The target, a putative quinol monooxygenase from Alphaproteobacteria: MFAVTVTFQVDPSQITPFKAAMRINAQSTLTQEEGCRQFDVCTTPERPSEVFLYEIYDNEAAFKSHMTTSHFEAFGQATKGMVISKDVKLFSEVQR

The starting nanobody, numbered sequentially rather than by an antibody scheme: QVQLVESGGGSVQAGGSLRLSCAASGTLSDFDTLGWFRQAPGKEREGVAALSTGYGVSYYADSVKGRFTVSLDNAKNTVYLQMNSLKPEDTALYYCAAGDSDNLDITKLGNFDYWGQGTQVTVSA

Structure prediction before any mutation:
Amino acid sequence: MFAVTVTFQVDPSQITPFKAAMRINAQSTLTQEEGCRQFDVCTTPERPSEVFLYEIYDNEAAFKSHMTTSHFEAFGQATKGMVISKDVKLFSEVQR
Amino acid sequence: QVQLVESGGGSVQAGGSLRLSCAASGTLSDFDTLGWFRQAPGKEREGVAALSTGYGVSYYADSVKGRFTVSLDNAKNTVYLQMNSLKPEDTALYYCAAGDSDNLDITKLGNFDYWGQGTQVTVSA
Repeated sequence: MFAVTVTFQVDPSQITPFKAAMRINAQSTLTQEEGCRQFDVCTTPERPSEVFLYEIYDNEAAFKSHMTTSHFEAFGQATKGMVISKDVKLFSEVQR
Repeated sequence: QVQLVESGGGSVQAGGSLRLSCAASGTLSDFDTLGWFRQAPGKEREGVAALSTGYGVSYYADSVKGRFTVSLDNAKNTVYLQMNSLKPEDTALYYCAAGDSDNLDITKLGNFDYWGQGTQVTVSA
């Protein structure tokens, strides 16, 4: 298994459309990619402009394939200019 | 306006190695994706490799997997393409490219907004 975490800090004026686009991206990833095992979109009222992703893939190749998909491209296009910062971490070992 | 300049092209015999470099007038790590493309005479420009700066992963054309490696040196503000086990089919003009899309689909040239003028690689049998 291969895990990916992403923390987005989003322009507060654009958080609503960002979350809508992210919901579509998460749904498309889970339904269209056999190599995606889990895709959680995490938020909290205390940090309303922060979005945290917890993603699990079969392996690193499945994650790289995710990054070539049309729904990942569509997410990037829909959210252009909305993200203040993005912090990404990759984990090659996952224990369940 | 960002300018990209490739270097390191040349002639080499099959089985040899070359390393291409691409320098930029702007900070390369500020782009979402850095890529290498090539164009052989009479053919369309094709994607060779892409590197996501935010995710730290790379994607390769099937024809170059295991032979080519893309990398970014932030300190030198330079992206490299290490080309090993070169074949005559690798003969082409090689372009450096940069874009503001996280998508690694190297078949989509539109993901890249800035392009160099290219450096020639010639591989003789």

The site spans target helix residues including Phe63, Lys64, Met67, Thr68, Phe72 and Glu73, strand residues Val6, Lys86, Val88 and Leu90, and Lys80 in a loop. The nanobody meets it with its CDR2 and CDR3 loops. Below, residues 4, 6 and 60 to 90 are the target's, and all others are the nanobody's.

All structures and binding outcomes here are computed predictions, not laboratory measurements. Each mutant is built on, and compared with, the best design so far, called the incumbent.

## Alanine and histidine

What happens when CDR2 takes Gly54 to Ala and Tyr59 to His? The mutant scores below the starting design, which stays. Ala54 only grazes the target's Lys86 and Val88, and His59 rests on Thr68 as tyrosine did. Tyr55 loses touch with Phe72 while Asp32 gains a salt bridge to Lys86, leaving no clear cause.

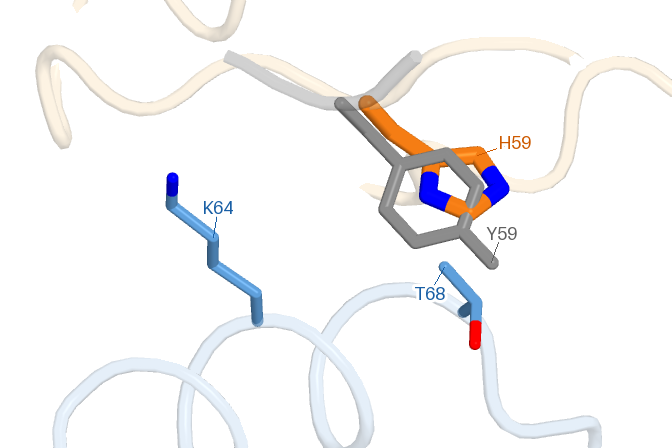
Tyr59 to His near Lys64 and Thr68, with the old side chain gray, the new one orange and target residues blue. Each close-up shows one of several predicted models, with close polar atoms joined by dashes; the text follows the consensus of the predictions, so the two can differ.

## Removing polar groups

How do Ser58 to Ala in CDR2 and Asn103 to Val in CDR3 fare? They are predicted to impair binding. Ala58 keeps the backbone hydrogen bond to Lys64, which needs no side chain. Val103 trades asparagine's hydrogen bonds to the Met67 and Thr69 backbone, and its Thr68 contact, for packing on Phe72. Val57 also leaves Met67, so the cost is hard to assign.

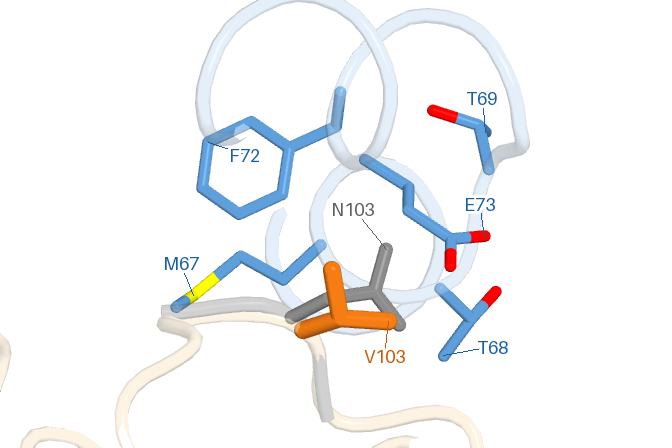
Asn103 to Val beside Met67, Thr68, Thr69, Phe72 and Glu73.

## Around Met67

What about Tyr55 to Phe with Leu104 to Thr? The modelled interface deteriorates sharply. Phe55 stays among the target's Phe63, Met67 and Val88, gaining Val6 but losing Phe72 and Lys86. Thr104 keeps the backbone hydrogen bond to Met67 without leucine's packing, and Val57 loses Phe63 and Met67. Thinner cover over this hydrophobic patch may be responsible.

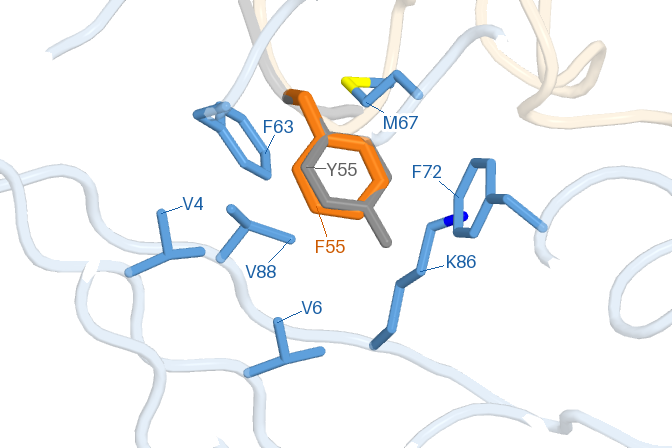
Tyr55 to Phe among Val6, Phe63, Met67, Phe72, Lys86 and Val88.

## Two serines

What comes of Ser58 to Asp and Ser101 to Asn? The pair is predicted to improve binding and becomes the incumbent. Asp58 keeps the backbone bond to Lys64 and adds a salt bridge with that lysine's positive side chain. Asn101 hydrogen-bonds to the Glu73 backbone, where serine had no steady contact. Either could supply the gain.

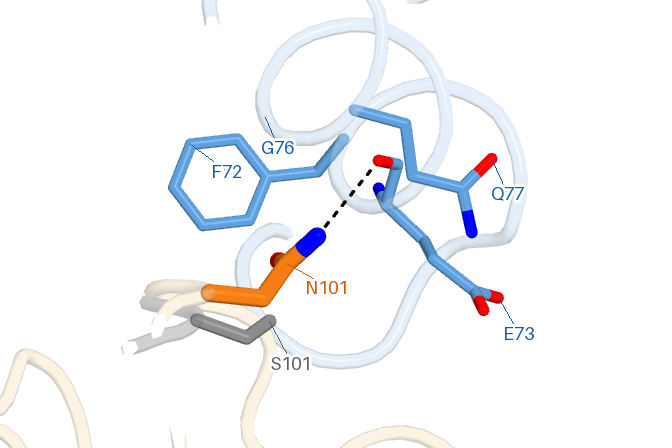
Ser101 to Asn near Phe72, Glu73, Gly76 and Gln77.

## Facing the lysines

Where do Gly54 to Tyr and Asp58 to Gln lead? They are expected to reduce affinity, so the incumbent stands. Tyr54 leans on Lys86, which glycine did not reach, but neutral Gln58 gives up both the salt bridge and the backbone bond to Lys64. That loss plausibly outweighs the added packing.

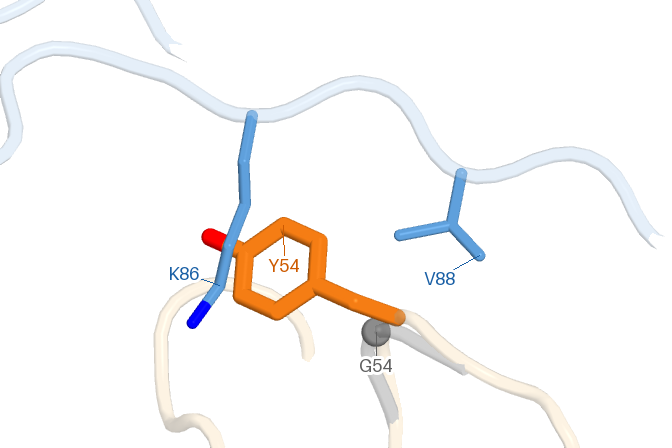
Gly54 to Tyr beside Lys86 and Val88.

## Methionine and serine

How does Gly54 to Met do alongside Asp100 to Ser? This mutant scores below the incumbent. Met54 lies against Lys86 without complementing its charge, and Ser100, like the aspartate, hardly reaches Lys80. Tyr55 loses Phe72 and Asn111 gains a hydrogen bond to Glu73, but these shifts do not settle the cause.

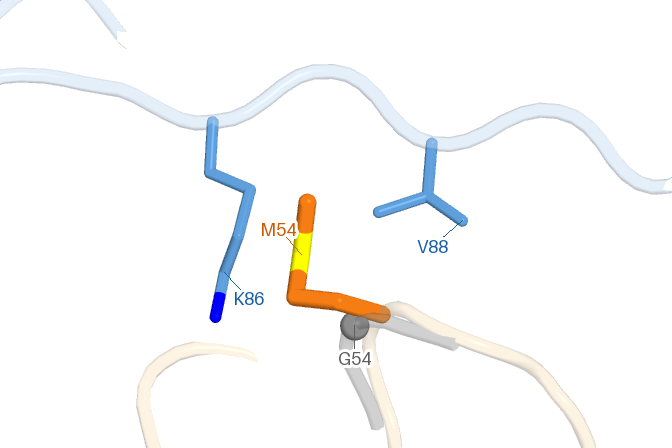
Gly54 to Met beside Lys86 and Val88.

## The middle of CDR3

What follows from Asp102 to Gly and Leu104 to Arg? They are predicted to destabilize the complex severely, and no reliable binding arrangement emerges. In the incumbent, Asp102 lies on Phe72 and pairs with Lys86, while Leu104 covers Met67. Glycine has no side chain for either job, and charged arginine probably suits methionine poorly.

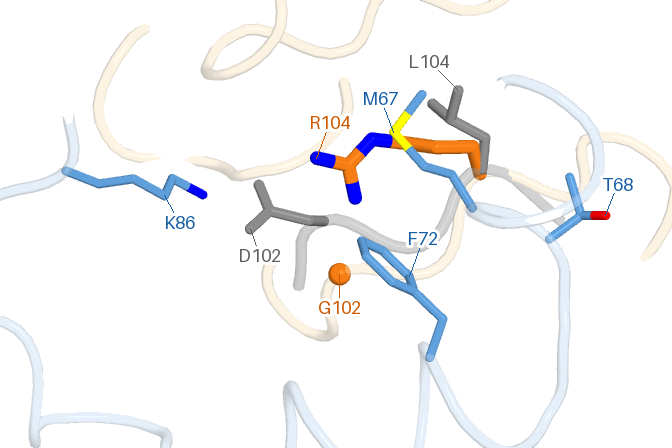
Leu104 to Arg and Asp102 to Gly with Met67, Thr68, Phe72 and Lys86.

## Further along CDR3

And Asp105 to Tyr with Asn111 to Gln? The mutant scores far below the incumbent. Tyr105 contacts Thr68 as aspartate did, while Gln111 only brushes Glu73, against which asparagine packed. Such modest contact changes do not explain so large a drop.

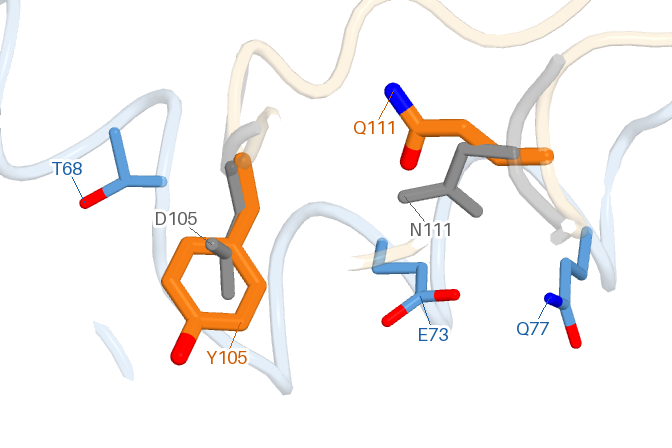
Asp105 to Tyr and Asn111 to Gln near Thr68, Glu73 and Gln77.

## The CDR2 tyrosines

What do Tyr55 to Pro and Tyr59 to Arg do? They are expected to reduce affinity greatly. Pro55 keeps Phe63, Met67 and Val88 and exchanges Phe72 for Leu90, while Arg59 still meets Thr68. Proline's small, backbone-constraining ring may fill the hydrophobic patch poorly, though arginine could share the blame.

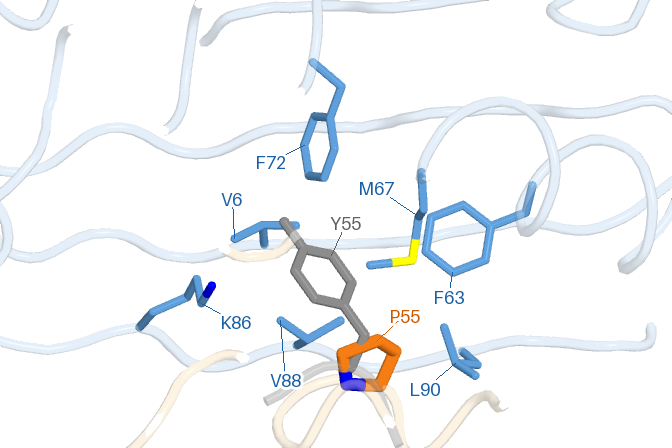
Tyr55 to Pro among Val6, Phe63, Met67, Phe72, Val88 and Leu90.

## Two aspartates

How about Asp58 to Ser with Asp102 to Glu? The modelled interface deteriorates. Glu102 preserves both the Phe72 contact and the Lys86 salt bridge. Ser58 retains the backbone bond to Lys64 but cannot pair with its charge, making that the likelier cost.

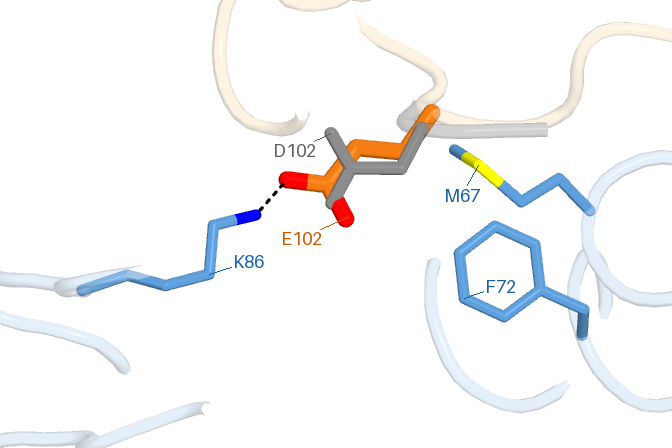
Asp102 to Glu with Met67, Phe72 and Lys86.

## Around Thr68

What results from Tyr59 to Asn and Asn103 to His? Together they are predicted to destabilize the complex. The shorter Asn59 nearly loses Thr68, which may matter. His103 shifts one backbone hydrogen bond from Met67 to Thr68 and adds packing on Phe72, yet the extra contact brings no net benefit.

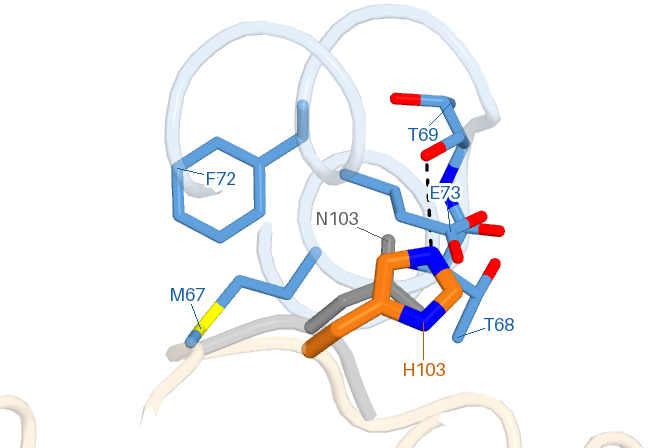
Asn103 to His beside Met67, Thr68, Thr69, Phe72 and Glu73.

## Glutamate and tyrosine

What if Asp102 to Glu comes with Asn111 to Tyr? Predicted binding is essentially unchanged, and the incumbent stays. Glu102 again holds Phe72 and Lys86, and Tyr111 takes over asparagine's packing on Glu73, although Lys108 loses its salt bridge there. Either acid appears workable at 102, supporting the idea that Ser58 caused the earlier decline.

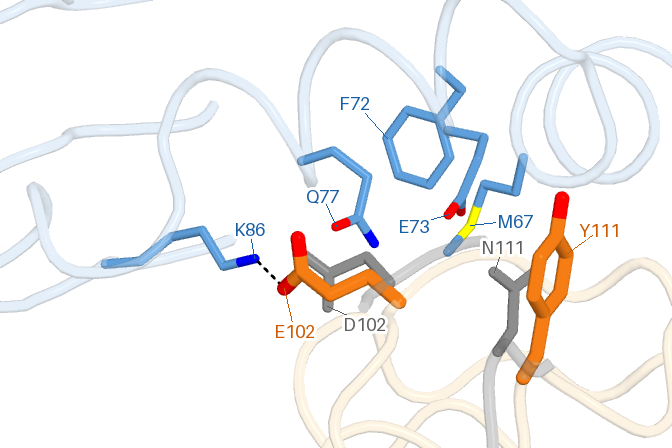
Asp102 to Glu and Asn111 to Tyr near Phe72, Glu73, Gln77 and Lys86.

## Aspartate and serine

How do Gly54 to Asp and Asn103 to Ser compare? They are expected to enhance affinity, and both are carried forward. Where glycine merely grazed Val88, Asp54 packs against Lys86 and forms a salt bridge, a plausible source of the gain. Asp113 also pairs with Lys80. Ser103 keeps only its Glu73 contact and Tyr55 leaves Phe72, so neither asparagine's hydrogen bonds nor that ring contact seems essential.

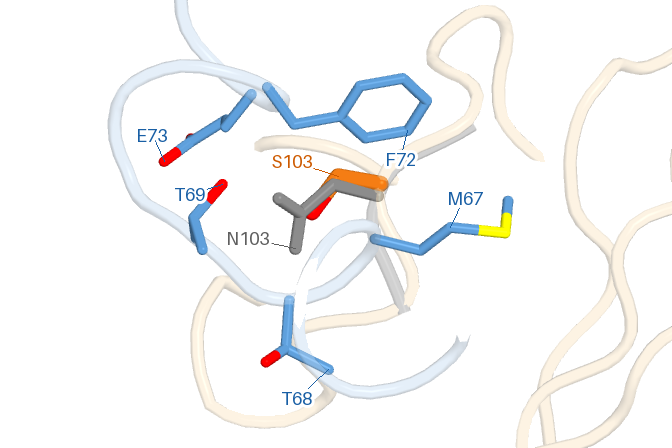
Asn103 to Ser near Met67, Thr68, Thr69, Phe72 and Glu73.

## Tryptophan and glutamine

What is the effect of Tyr55 to Trp and Asp102 to Gln? They are predicted to impair binding substantially. Trp55 adds Phe72 and Lys86 to tyrosine's contacts, and Gln102 adds Gly76 and a hydrogen bond to the Phe72 backbone. However, both position 102 and Asp32 lose their salt bridges to Lys86. Lost charge pairing or an ill-fitting larger ring could be responsible.

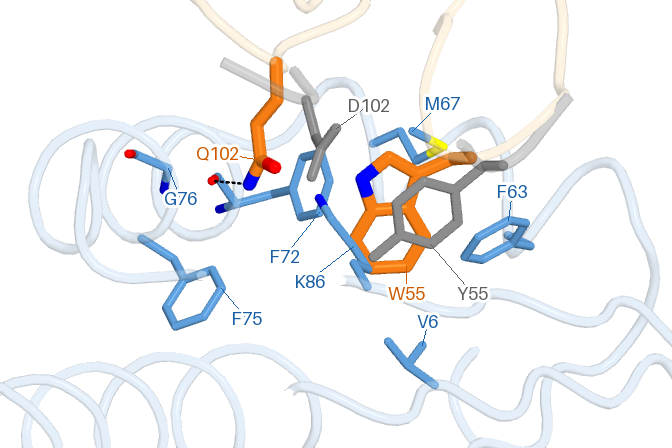
Tyr55 to Trp and Asp102 to Gln among Val6, Phe63, Met67, Phe72 and Lys86.

## Lysine and proline

What happens with Asp54 to Lys and Leu104 to Pro? The mutant falls far below the incumbent in predicted binding. Lys54 still touches Lys86, but a like charge replaces the salt bridge. Pro104 packs on Met67 yet, lacking an amide hydrogen, loses the backbone hydrogen bond. Both changes probably hurt.

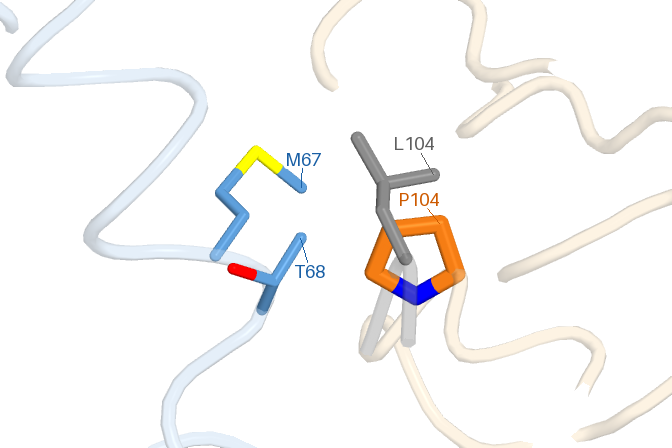
Leu104 to Pro beside Met67 and Thr68.

## CDR1 and CDR3

What about Asp32 to Lys in CDR1 with Asn111 to Leu? The modelled interface improves, making this the incumbent. Lys32 swaps a salt bridge for a like charge near Lys86, and Leu111 keeps its Glu73 packing but drops hydrogen bonds to Glu73 and Gln77. Tyr55 regains Phe72 and Asn101 packs on Glu73, but the contacts do not readily explain the gain.

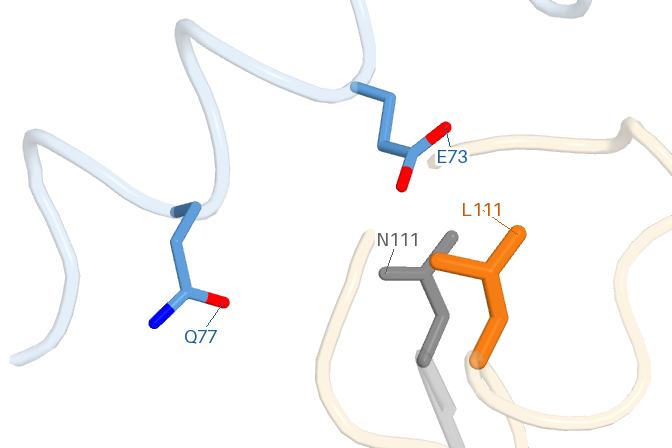
Asn111 to Leu beside Glu73 and Gln77.

## What the target wants

The best design overall carries Lys32, Asp54, Asp58, Asn101, Ser103 and Leu111, and scores far above the start, with a confidently modelled interface: QVQLVESGGGSVQAGGSLRLSCAASGTLSDFKTLGWFRQAPGKEREGVAALSTDYGVDYYADSVKGRFTVSLDNAKNTVYLQMNSLKPEDTALYYCAAGDNDSLDITKLGLFDYWGQGTQVTVSA

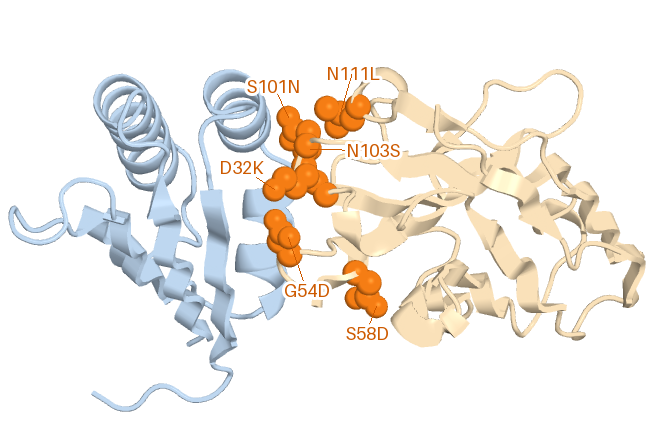
The whole final complex, target pale blue and nanobody pale orange, with side chains that differ from the start as orange spheres.

Because mutations come in pairs, each preference is an inference. The predictions favor a hydrophobic core, with the nanobody's Tyr55 against the target's Phe63, Met67, Phe72 and Val88, and Val57 and Leu104 on Met67. Leu104 also supplies a backbone hydrogen bond.

Around that core they favor acids facing the target's lysines: Asp58 for Lys64, and Asp54 plus an acid at 102 for Lys86. Tyr59 and Asp105 are best left on Thr68, while Asn101, small Ser103, Lys108 and Leu111 line Glu73.

The predictions argue against replacing Tyr55 or Leu104, neutralizing 58 or 102, and putting neutral bulk or a positive charge at 54. Extra contacts alone are no guarantee, and Lys32 shows that not every salt bridge to Lys86 has to be kept.